How can a small protein grip an exposed strand whose backbone needs hydrogen-bond partners while the side chains around it are largely greasy? That is the problem at this site on glutaredoxin-dependent peroxiredoxin.

Target sequence: MPKAVTTAEFFGGRKVVLFGVPGAFTPTCSKDHLPGFVTAAAALKAKGVDEVACVAVNDAFVMGAWGESVGAGEGVRMLADGSAAFTKAAGLDQDLSEGGMGVRSQRYSMVVEDGVVKVLNVEPARGLTCSRADNILSLL

Starting 67-residue minibinder: EEEDGEVVRANGRGRYALRRRYRDRRTGRPHQLLVIIQAASDSPADVAEARRRARERADRLIAAFQR

The binder pairs its third strand with the target's strand around K118 and L120, and lays its helix alongside. Every structure and outcome here is computed, and none is measured. Each variant is built from, and compared with, the best design so far, called the working design.

Should R26V with L33Q and L61V be considered a gain-of-binding variant? No, it is predicted to lose binding. Originally, the binder's loop residue R26 forms a salt bridge with target D114, strand residue L33 lies against target V117 through V119, and helix residue L61 meets a hydrophobic patch. The variant cannot be placed reliably, so the blame stays unassigned.

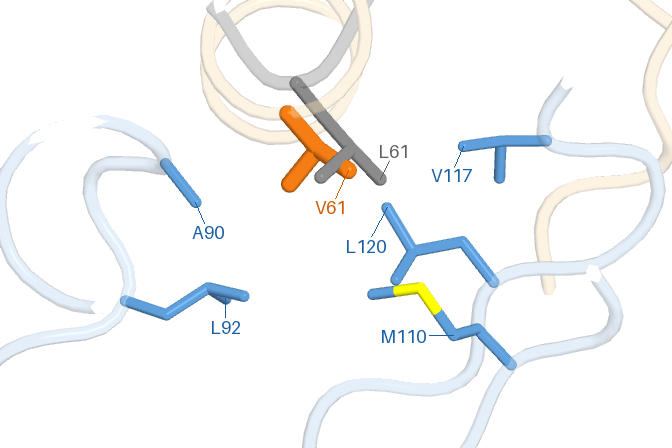
L61V, with the old side chain gray, the new one orange, and target A90, L92, M110, V117 and L120 blue. Only one of the repeated predictions is pictured each time, with dashes for its possible hydrogen bonds; the text goes by what most predictions agree on, which may be fewer bonds.

What's the binding verdict on I36T? Favorable: predicted binding is stronger, and this becomes the working design. Threonine, branched like isoleucine and comfortable in strands, keeps the backbone hydrogen bond to target L120 and the contact with N121. It may suit that polar neighbor better, though the contacts show no clear cause.

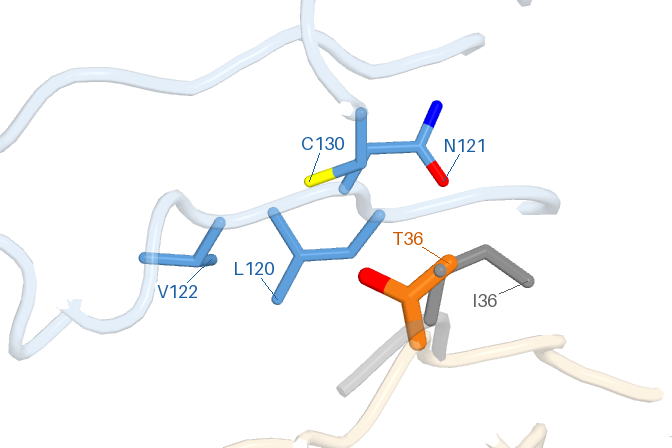
I36T beside target L120, N121, V122 and C130.

Would you expect V35F to loosen this binder's hold? Yes, the modelled hold loosens greatly. Valine on the pairing strand rests against target L120. The variant has no dependable bound structure, but a plausible inference is that the ring is too bulky here.

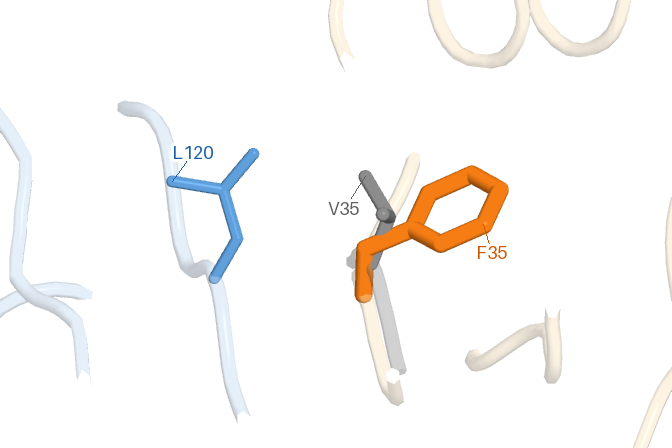
V35F beside target L120.

Does R26N with F65R count as a gain? No, it loses much of its predicted binding. Binder R26 had bonded to target D114, while F65, on the helix, had nestled among target F11, F86, M110, V112 and V117. A charge probably suits that oily pocket poorly, although no trustworthy pose emerges and neither substitution is isolated.

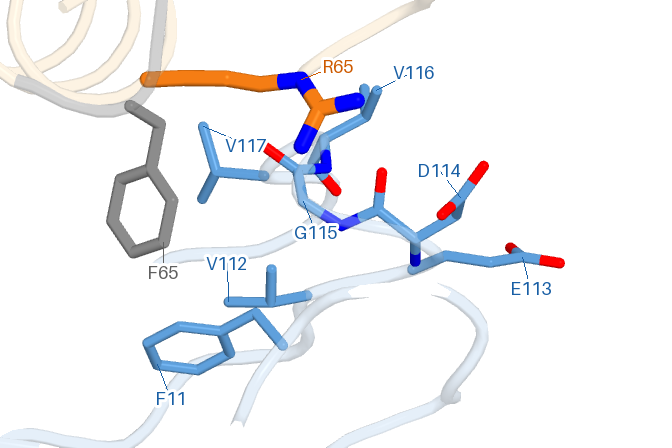
F65R, laid onto the earlier design's pose, near target F11 and V112 through V117.

What's the verdict on Q32R with I37V? Indifferent: no real change is predicted, so neither is kept. Both sit on the binder's third strand, where position 32 only grazes target V117 and K118 and position 37 has no lasting contact, before or after. A new hydrogen bond from binder R15 to target T129 brings no evident benefit.

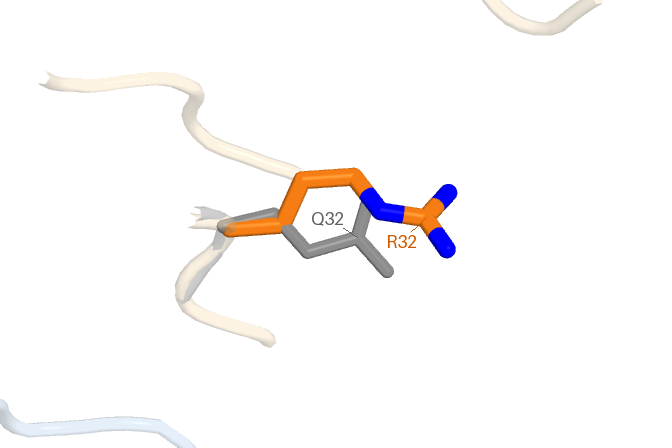
Q32R, with no target residue near enough to draw.

Would you expect I37V with R57A to loosen the hold? No, the computed hold tightens, and both are carried forward. On the helix, alanine gives up arginine's hydrogen bond to target Q106 and its packing against V122, and only brushes L120. Meanwhile binder V37 just reaches target V122, binder T36 gains a backbone hydrogen bond to that residue, and binder R15 meets target C130. Removing the long arginine may let the strands pair further.

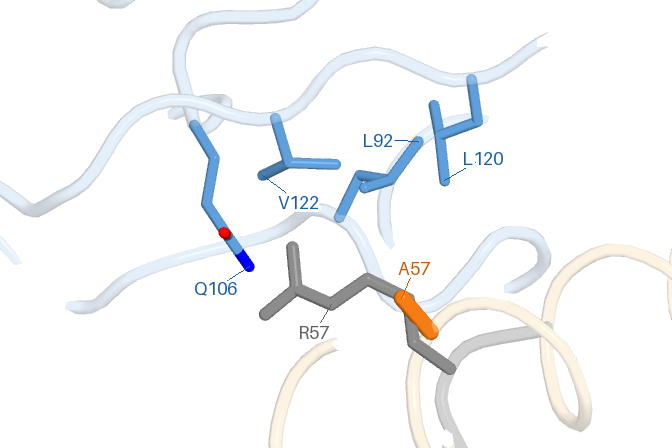
R57A among target L92, Q106, L120 and V122.

Should R15Q with D24L and R53V be considered a gain? No, predicted binding falls sharply. On the binder's second strand, Q15 still meets target C130, but L24 makes less contact with target V116 than aspartate did. On the helix, V53 cannot make arginine's hydrogen bond to the backbone of target E123. Binder R26 also loses its hydrogen bond to target D114, and binder F65 its contact with target F86, suggesting widespread disturbance.

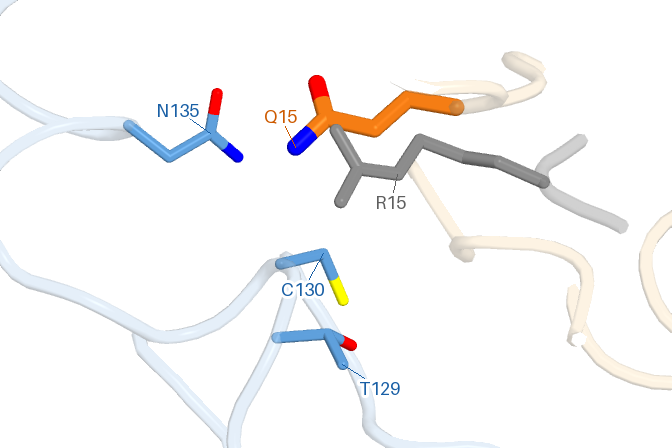
R15Q near target T129, C130 and N135.

What's the binding verdict on A57M with R60L? Unfavorable: weaker binding is predicted. Both are helix substitutions. Methionine adds packing against target V122, while leucine stays against target G91 but lacks arginine's hydrogen bond to the K88 backbone. That lost bond, the renewed bulk at binder position 57, or both could be responsible.

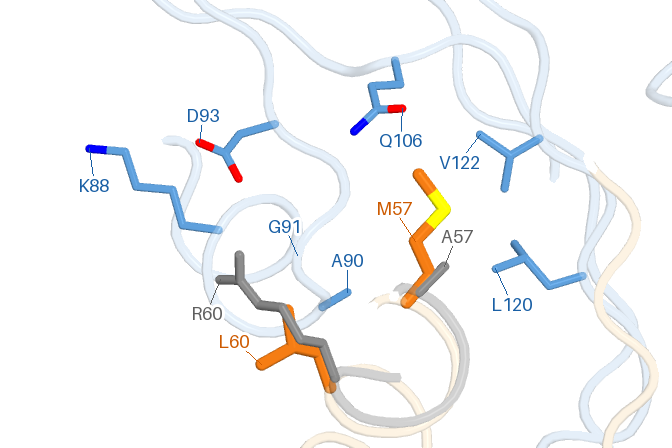
R60L and A57M near target K88, G91, Q106, L120 and V122.

Would you expect F65D to loosen the hold? Yes, it loosens in the model. Aspartate abandons the hydrophobic pocket around target F11, F86 and M110 and merely skims G115 and V116. Binder Y22 and D24 lose their contacts with the target strand too. This lone substitution suggests that filling the pocket helps seat neighboring parts of the binder.

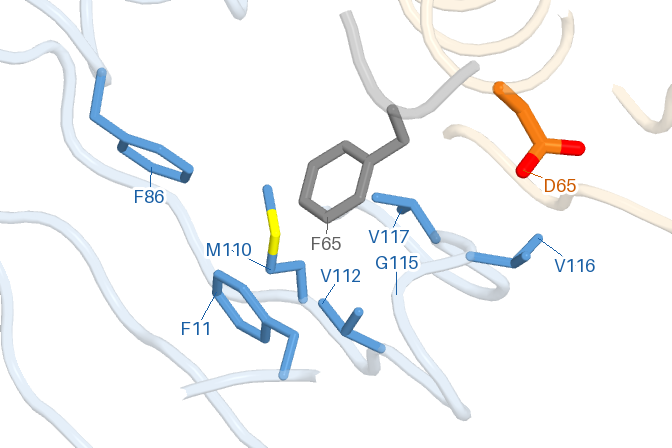
F65D with target F11, F86, M110, V112 and G115 through V117.

Is H31E a gain-of-binding variant? No, predicted binding is neutral, and histidine stays. This third-strand position keeps touching target V116 and trades a hydrogen bond to K118 for a salt bridge. Exposed charge pairs often earn little because water competes for them, and binder Y22 and D24 also stop packing against target V116.

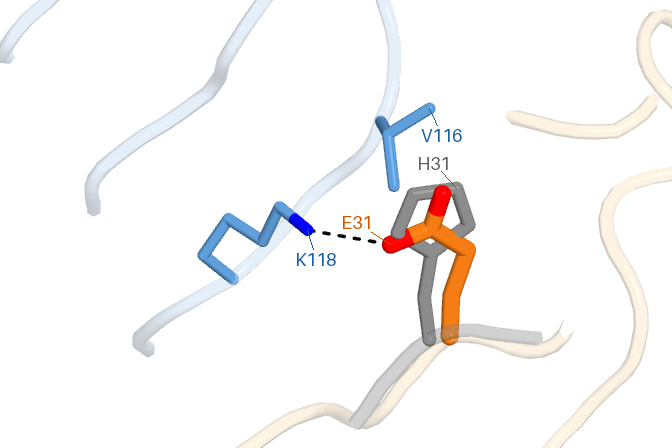
H31E beside target V116 and K118.

What's the verdict on R26H with R60L? Unfavorable: computed binding weakens. The binder's two arginines had donated hydrogen bonds to the target backbone, at D114 and K88 respectively. Histidine finds no stable partner, leucine retains only the contact with target G91, and binder Y22 and D24 lose their grip. Arginine's reach and polar tip probably matter in at least one position.

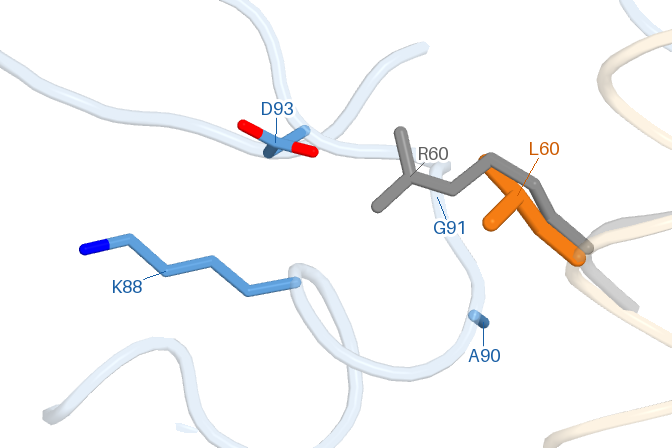
R60L near target K88, A90, G91 and D93.

Would you expect Y22M with D24A and V35L to loosen the hold? Yes, it is predicted to loosen greatly. In the working design, Y22 and D24 both lean on target V116, Y22 bonds to the backbone of target V117, and V35 meets target L120. Losing tyrosine's hydroxyl or crowding binder position 35 could hurt, but without a credible pose these remain guesses.

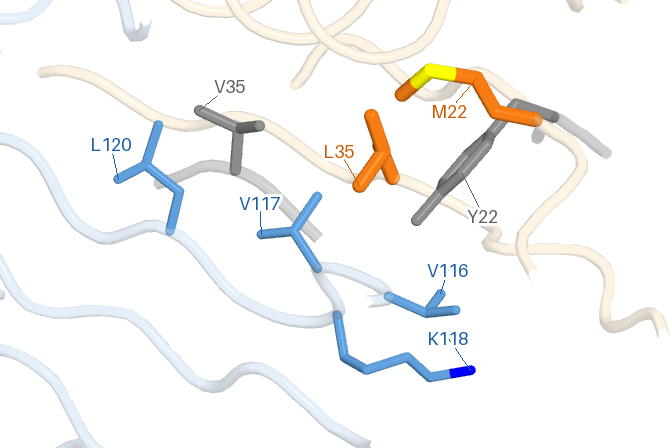
Y22M and V35L, laid onto the earlier design's pose, near target V116, V117, K118 and L120.

Should Q32R alone be considered a gain? No, modelled binding is about the same, so glutamine remains. Either side chain makes only glancing contact with target V117 and K118, which suggests that the interface asks little of it.

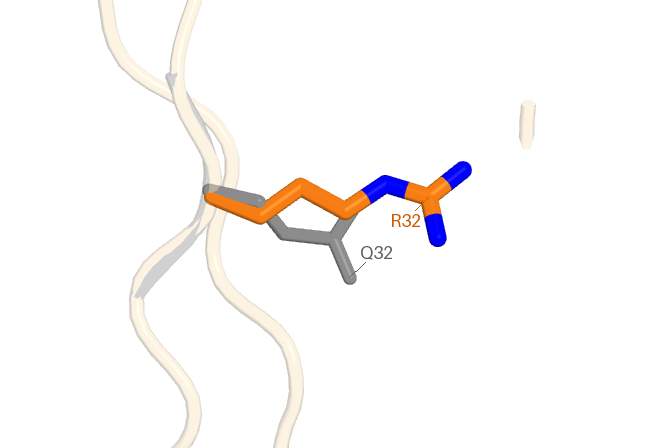
Q32R, with no target residue within drawing range.

What's the binding verdict on V37I with R60Y? Unfavorable: predicted binding is far weaker. Isoleucine presses more fully against target V122, and tyrosine covers target A90 and G91, but arginine's hydrogen bond to the target's K88 backbone disappears. Added packing apparently does not replace that bond, although the larger residue at binder position 37 may share the blame.

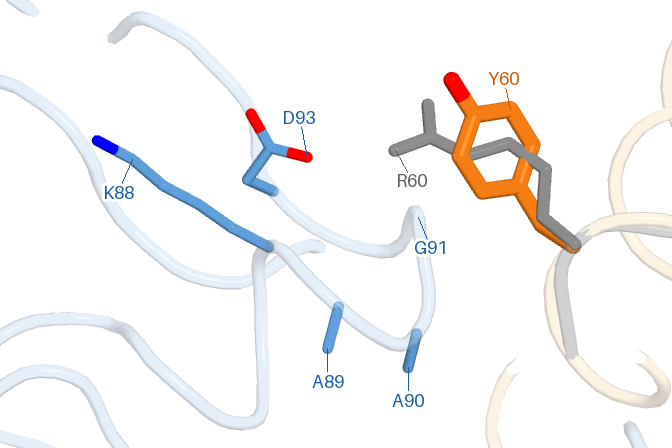
R60Y near target K88 through G91 and D93.

Would you expect G14P with E56R and L61V to loosen the hold? No, the predicted hold tightens greatly, and all three enter the working design. Binder positions 14, on the second strand, and 56, on the helix, have no persistent target contact before or after. V61 keeps leucine's contacts with target A90 and L120 but gives up M110 and V117.

Elsewhere, binder Q38 gains a backbone hydrogen bond with target V122, binder R53 bonds to target Q106, and binder A64 settles against target A90. A smaller side chain may let the helix sit closer, and proline may stiffen the binder, but no substitution earns the credit alone. L61V also appeared in a losing variant with R26V and L33Q, so a group's result need not describe each member.

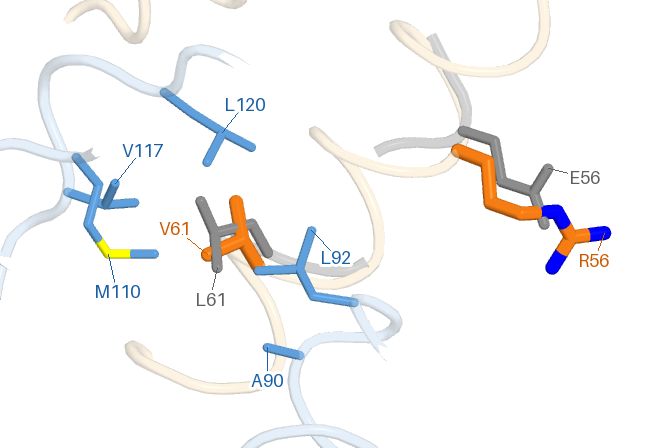
L61V and E56R with target A90, L92, M110, V117 and L120.

Does R15Y with R60F and I62F count as a gain? No, a large loss of binding is predicted, with no convincing bound arrangement. Binder R15 had rested on target C130, R60 had bonded to the backbone of target K88, and helix residue I62 had scarcely reached target V117. Phenylalanine cannot supply that hydrogen bond, and the new rings may also crowd the fit.

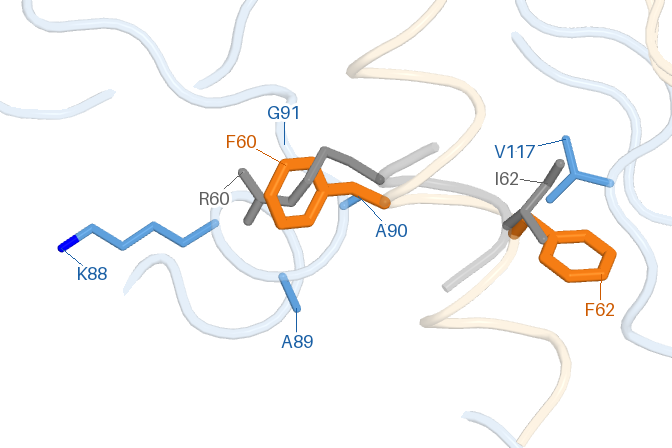
R60F and I62F near target K88 through G91 and V117.

The best design overall carries G14P, I36T, I37V, E56R, R57A and L61V. It is predicted to bind far better than the start, with a confidently modelled interface.

Final sequence: EEEDGEVVRANGRPRYALRRRYRDRRTGRPHQLLVTVQAASDSPADVAEARRRARRAADRVIAAFQR

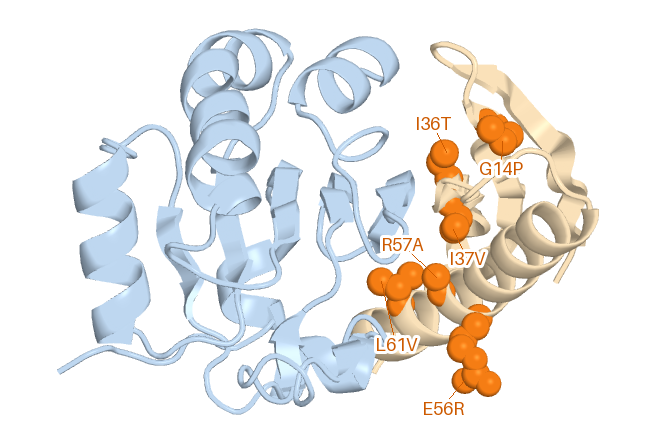
The whole final complex, with the target pale blue, the binder pale orange, and side chains that differ from the start as orange spheres.

What, then, does this target want? The predictions favor a binder strand, L34 through Q38, whose backbone pairs with target K118, L120 and V122, with compact, branched side chains at binder positions 35 to 37. On the helix they favor an aromatic F65 in the target's hydrophobic pocket and, in the combinations tried, small residues at 57 and 61. Around this core, they favor long hydrogen-bond donors: binder Y22, R26, R53 and R60 reach the target backbone at V117, D114, E123 and K88 respectively, though none is tested alone.

The predictions disfavor charge at binder position 65, extra bulk at 35, and replacing R60 with leucine or an aromatic residue, a feature found only in losing combinations. The charges tried at binder positions 31 and 32 make little computed difference.